The target is ketohydroxyglutarate aldolase from Actinomycetes.

Target sequence: MTSPGERPVGWIVTVDEERTARLDEVVAELQAAGLRVNRVLTSLGMVHGRATEEQLEALRSVDGVVSVDREQEHRISPPDAEVQ

Starting nanobody, numbered sequentially along its chain: QVQLQESGGGLVQAGGSLRLSCAASGRTLDILSMGWFRQAPGKEREFVATIGRYSGTTYYTDSVKGRFTISRDNAKNTVYLQMNSLKPDDTAVYYCAAAVQIRGGGYTPGDYDYWGQGTQVTVSS

Every structure and every change in binding here is predicted by computer, not measured.

Where does S33->N stand against the starting design, whose CDR1 serine hydrogen-bonds to target D63? Behind it in predicted binding. The design has no dependable bound structure, so we can only suspect that the longer asparagine fits less well.

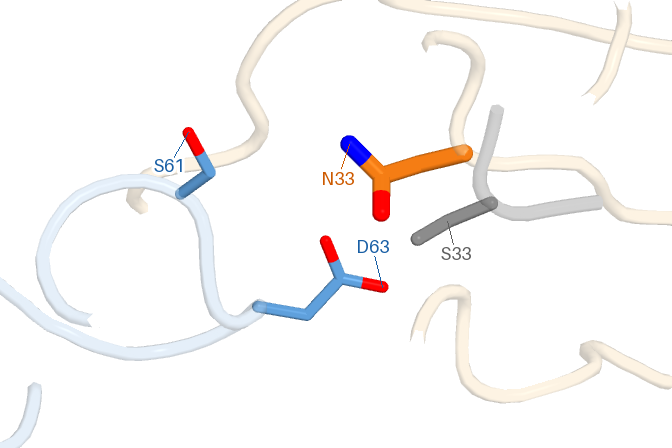
S33->N near target S61 and D63, with the old side chain gray, the new one orange and target residues blue. Only one of the repeated predictions is pictured each time, with dashes for its possible hydrogen bonds; the text counts only contacts that most of the models share.

If we make Y59->L in CDR2, replacing a ring that rests against target R22 and E25, do we lose affinity? No, predicted affinity is about the same, and the starting design remains the current lead. Leucine keeps only the R22 contact, suggesting that the ring is dispensable.

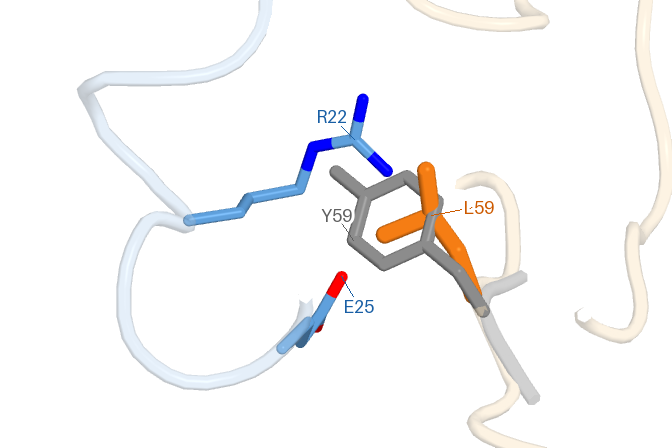
Y59->L beside target R22 and E25.

Does T57->N, at a CDR2 threonine that grazes target E25, A28 and E29, give a stronger or weaker binder? Much stronger, by prediction, and it becomes the current lead. Asparagine brushes only A28, and binder S55 stops packing against E29. These contacts do not explain the gain.

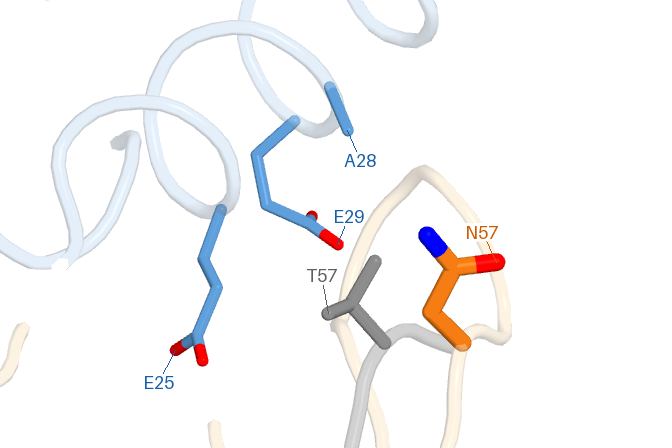
T57->N with target E25, A28 and E29.

Where does Y107->R place us, given that this CDR3 tyrosine lies against target R22 and hydrogen-bonds to it? Far behind the current lead in predicted binding. No reliable pose emerges, perhaps because the swap puts one positive charge beside another.

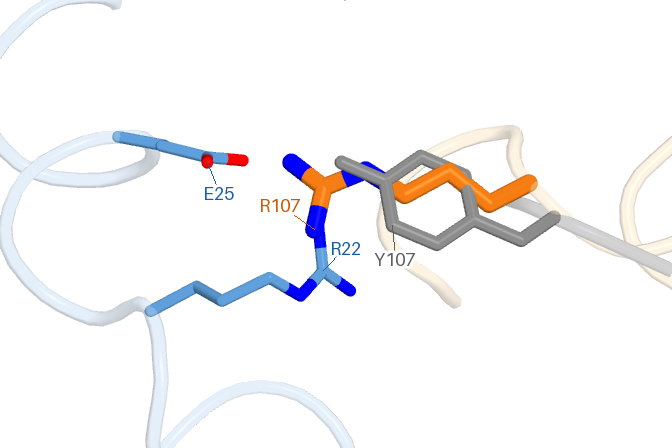
Y107->R overlaid on the earlier pose, with target R22 and E25.

Does G106->F, at a CDR3 glycine just reaching target R19, cost affinity? Yes, modelled affinity falls. The ring only skims target R19 and E25, while binder G105 loses its backbone hydrogen bond to target R22. The bulk may disturb the loop and offer little in return.

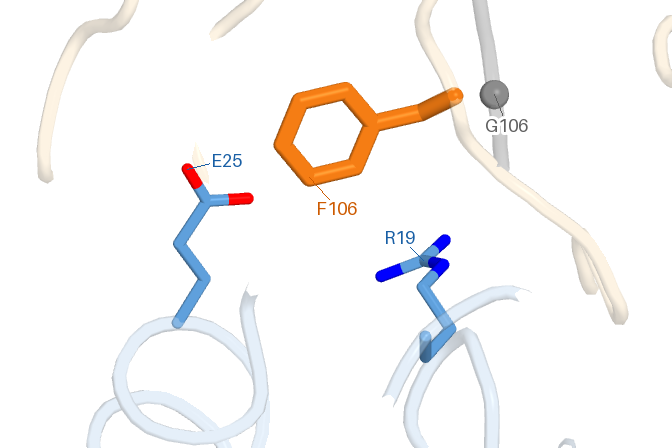
G106->F near target R19 and E25.

Is binding stronger or weaker with G56->R, at a CDR2 glycine in faint contact with target E29? Much weaker, the prediction says, with no trustworthy pose. Although arginine could in principle pair with E29, the loop may need glycine's small size or flexibility.

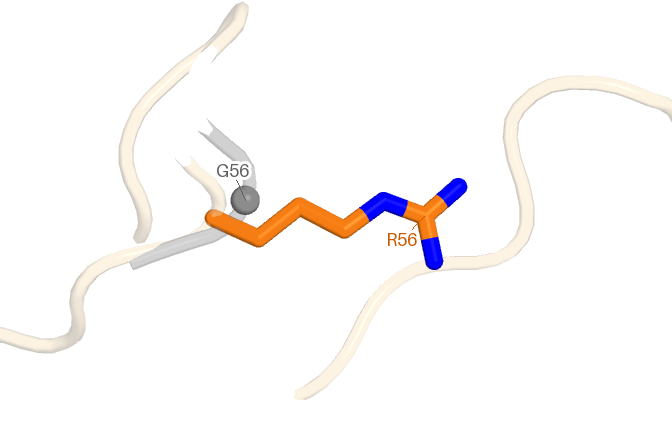
G56->R, with no target residue close enough to draw.

Binder S33 hydrogen-bonds to target D63, the G105 backbone to target E18 and R22, and Y107 to R22. Where does a design combining S33->G, G105->D and Y107->P stand? Far behind in the prediction, its placement uncertain. Two hydroxyls vanish, an acid arrives near E18 and proline constrains the backbone, but we cannot assign blame among them.

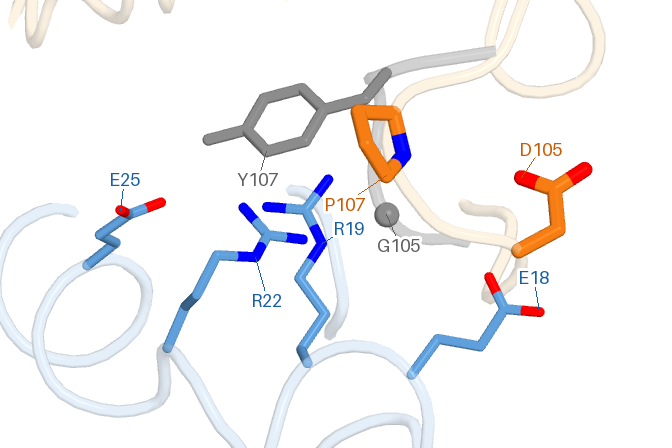
G105->D and Y107->P overlaid on the earlier pose, with target E18, R19, R22 and E25.

In CDR3, I102 packs against target D63 and hydrogen-bonds through its backbone to D63 and G64. Do we lose affinity with I102->V? No, we are predicted to gain it, and this becomes the current lead. Valine keeps the same contacts, so they leave the benefit of its smaller branched side chain unexplained.

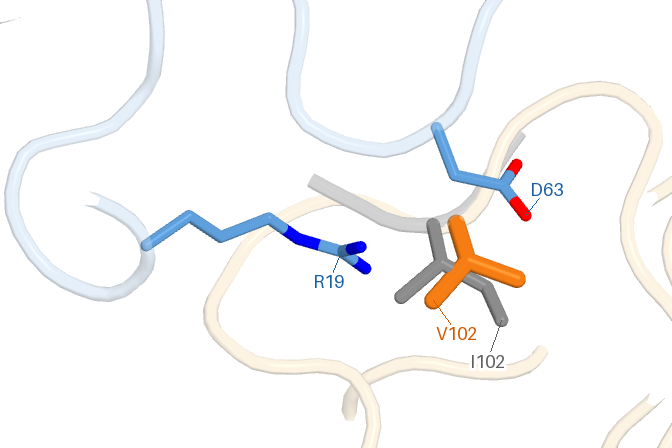
I102->V beside target R19 and D63.

Binder G52 grazes target E29, while G105 bonds to target E18 and R22, and Y107 to R22. Do G52->Y, G105->S and Y107->R together bind more strongly or more weakly? More strongly, as modelled, and all three are carried forward.

The new Y52 hydrogen-bonds to target R19 and E25 and lies against E25 and E29. Binder S105 keeps only the E18 backbone bond, and R107 forms a salt bridge with E25 while resting against R22 despite their like charges. Binder Y54 also gains packing against E29, and V102 a backbone bond to R19. Since Y107->R alone fares badly, its effect seems to depend on its neighbours, though no single swap can take the credit.

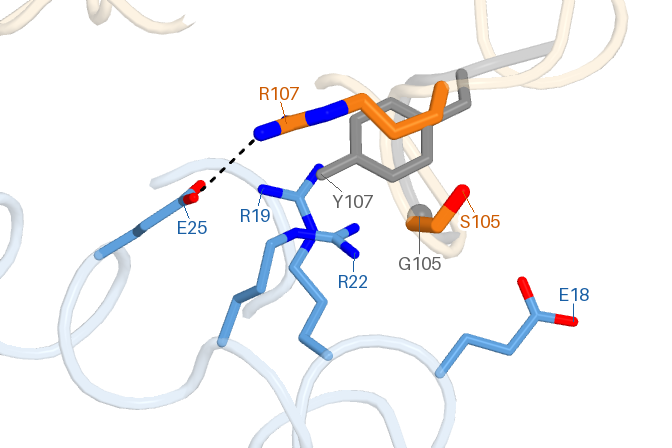
G105->S and Y107->R with target E18, R19, R22 and E25.

Where does R103->S stand, replacing a CDR3 arginine that hardly meets target R19? About level with the current lead in predicted binding, so it is not kept. Serine's contact is equally faint, suggesting that this side chain contributes little.

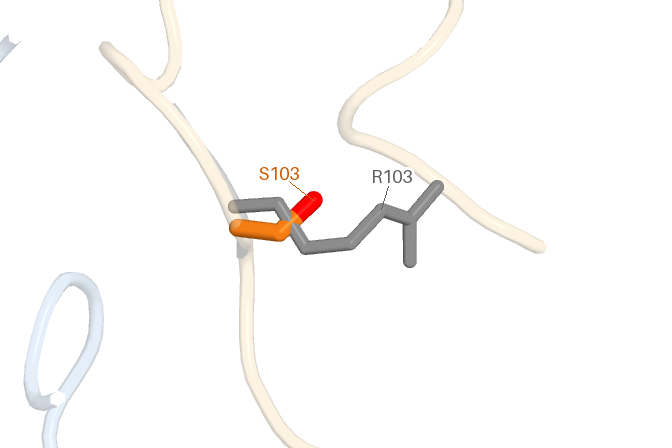
R103->S, with no target residue near enough to show.

Do we give up affinity with Y52->R, replacing the tyrosine that engages target R19, E25 and E29? Yes, computed affinity drops. Arginine forms a salt bridge with E25 and still lies against E29, but sits near the positive R19. Binder R53 loses its bonds to target E29 and S61, and binder Y54 its packing against E29. Repulsion and disturbed neighbours probably outweigh the new ion pair.

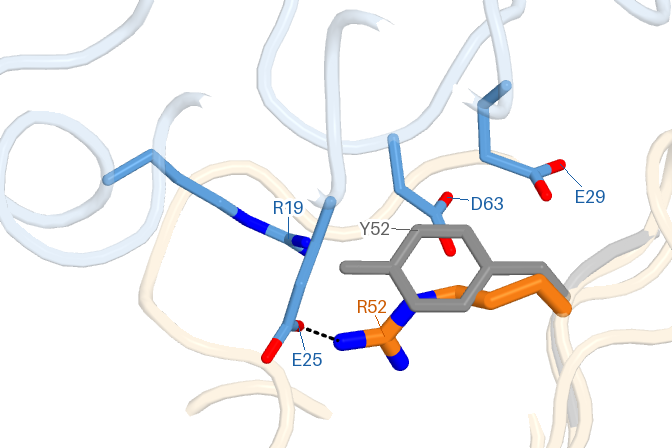
Y52->R among target R19, E25, E29 and D63.

Binder R53 bonds to target E29 and S61, and the backbones of G104 and S105 to target R19 and E18 respectively. Is a design with R53->F, G104->D and S105->Y stronger or weaker? It is predicted to be far weaker, with no convincing bound arrangement. Lost hydrogen bonding and a crowded CDR3 are both plausible, but this design cannot separate them.

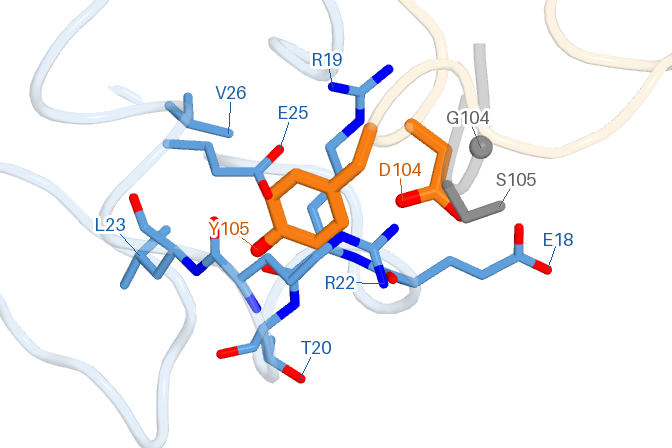
S105->Y and G104->D overlaid on the earlier pose, with target residues including E18, R19 and R22.

How does the combination Y52->G, V102->L and S105->G compare with the current lead? It alters the ring against target E25 and E29, the valine against target D63 and the serine bonded to target E18. Predicted binding falls far behind, and the pose is unresolved. Binder R107 again lacks Y52 and S105, which may matter, although leucine could also be responsible.

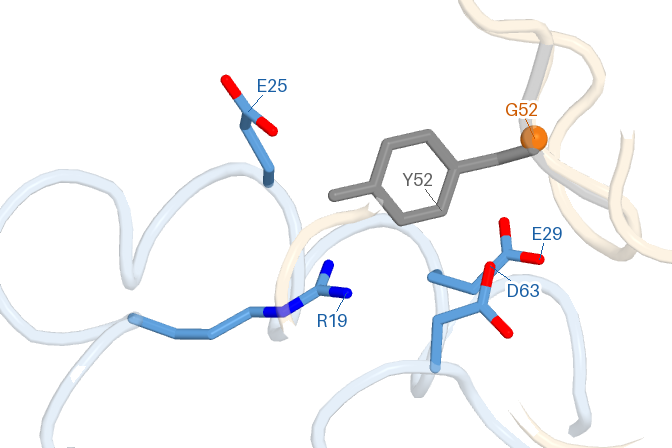
Y52->G overlaid on the earlier pose, with target R19, E25, E29 and D63.

If we make S55->Y, where the CDR2 serine holds target E29 through both backbone and side chain, do we lose affinity? Yes, expected affinity falls sharply. No pose can be trusted, but tyrosine is probably too long to put its hydroxyl where serine does.

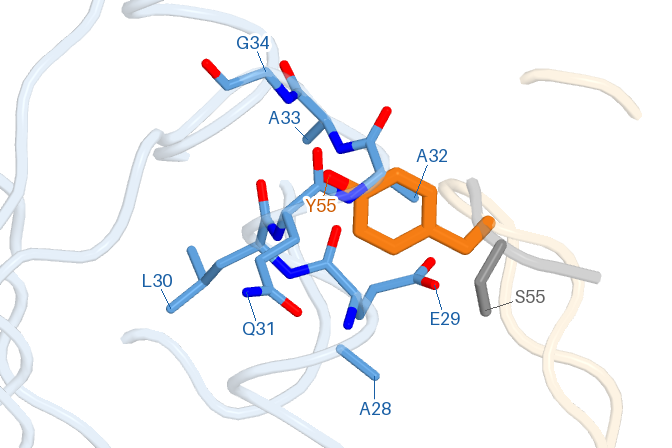
S55->Y overlaid on the earlier pose, along target A28 to G34.

Does R53->V, changing only the arginine bonded to target E29 and S61, strengthen or weaken binding? It greatly weakens predicted binding and leaves the placement in doubt. Valine's side chain cannot hydrogen-bond to S61, and its branching may strain the backbone that meets E29.

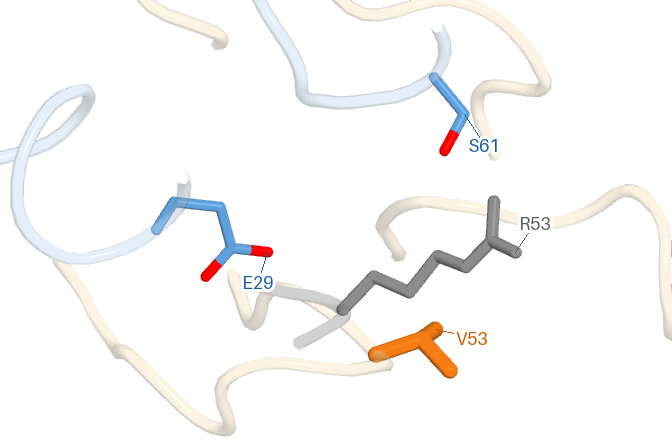
R53->V overlaid on the earlier pose, with target E29 and S61.

Where does S105->L land, given that the serine's backbone bonds to target E18? Far behind the current lead, as computed. Leucine leans on target R22 and loses the E18 bond. Binder R107 no longer packs against R22, nor Y54 against target E29, and Y52 loses its bond to target R19. A bulky side chain here seems to displace its neighbours.

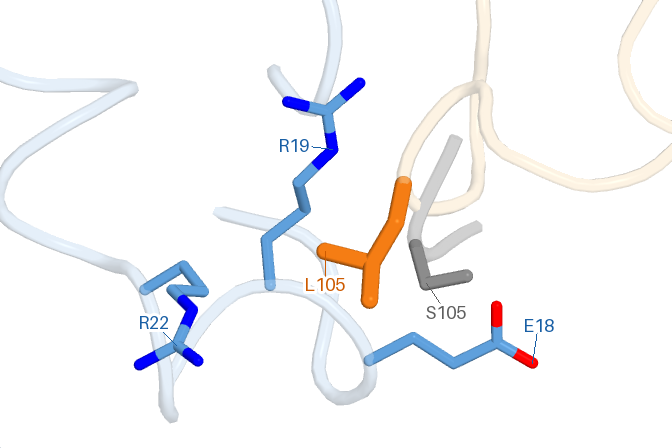
S105->L beside target E18, R19 and R22.

Does S33->N cost affinity in the current lead, where serine still bonds to target D63? Yes, the predicted loss is large. Asparagine keeps a hydrogen bond to D63 and adds packing against it, so the contacts offer no explanation.

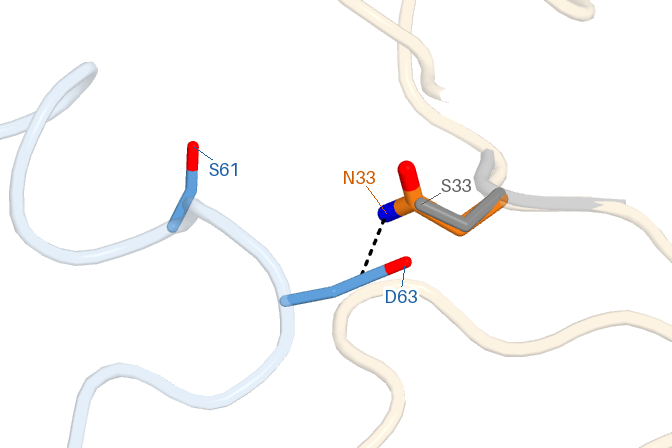
S33->N with target S61 and D63.

Is G104->E a stronger or weaker binder, replacing a glycine whose backbone bonds to target R19? Much weaker in the prediction. That bond survives, leaving the cause unclear, though the loop may need glycine, or the acidic target D16 and E18 may repel glutamate.

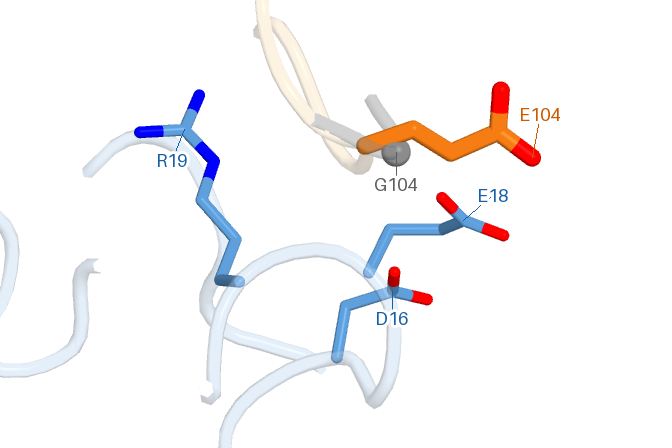
G104->E near target D16, E18 and R19.

The best design overall carries G52->Y, T57->N, I102->V, G105->S and Y107->R. It is predicted to bind far better than the start, with a confidently modelled interface.

Its sequence: QVQLQESGGGLVQAGGSLRLSCAASGRTLDILSMGWFRQAPGKEREFVATIYRYSGNTYYTDSVKGRFTISRDNAKNTVYLQMNSLKPDDTAVYYCAAAVQVRGSGRTPGDYDYWGQGTQVTVSS

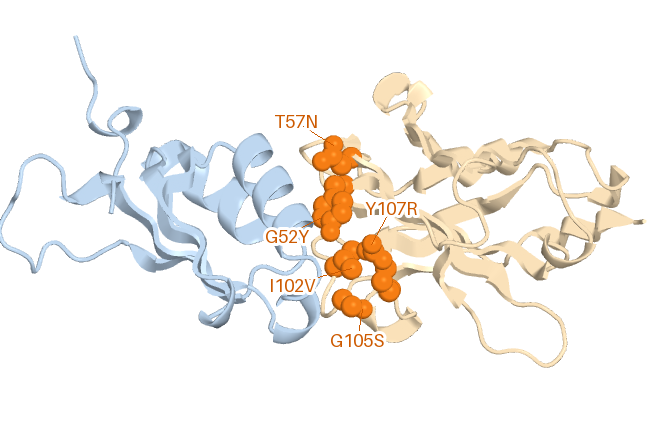
The final complex, with the target pale blue, the binder pale orange and side chains that differ from the start as orange spheres.

So what does this target want from a binder? In CDR2, the predictions favor tyrosine at 52 spanning target R19, E25 and E29, arginine at 53 reaching target S61, a small hydroxyl at 55 for E29, glycine at 56 and asparagine at 57. Facing target D63, they favor serine at 33 and a compact valine at 102. Binder Y54 and Q101 also make extensive modelled contacts around target S61 and V62, though neither is varied.

Near target E18, R19 and R22, the predictions favor small residues at binder 104 to 106, where the backbone does the bonding. Arginine at 107, paired with target E25, is favored only in designs that also carry Y52 and S105. Binder 59 tolerates leucine, and 103 serine. The swaps to avoid, by these predictions, are bulky side chains at 55, 56, 105 and 106, an acid at 104, asparagine at 33, arginine at 52 and a hydrophobic replacement at 53.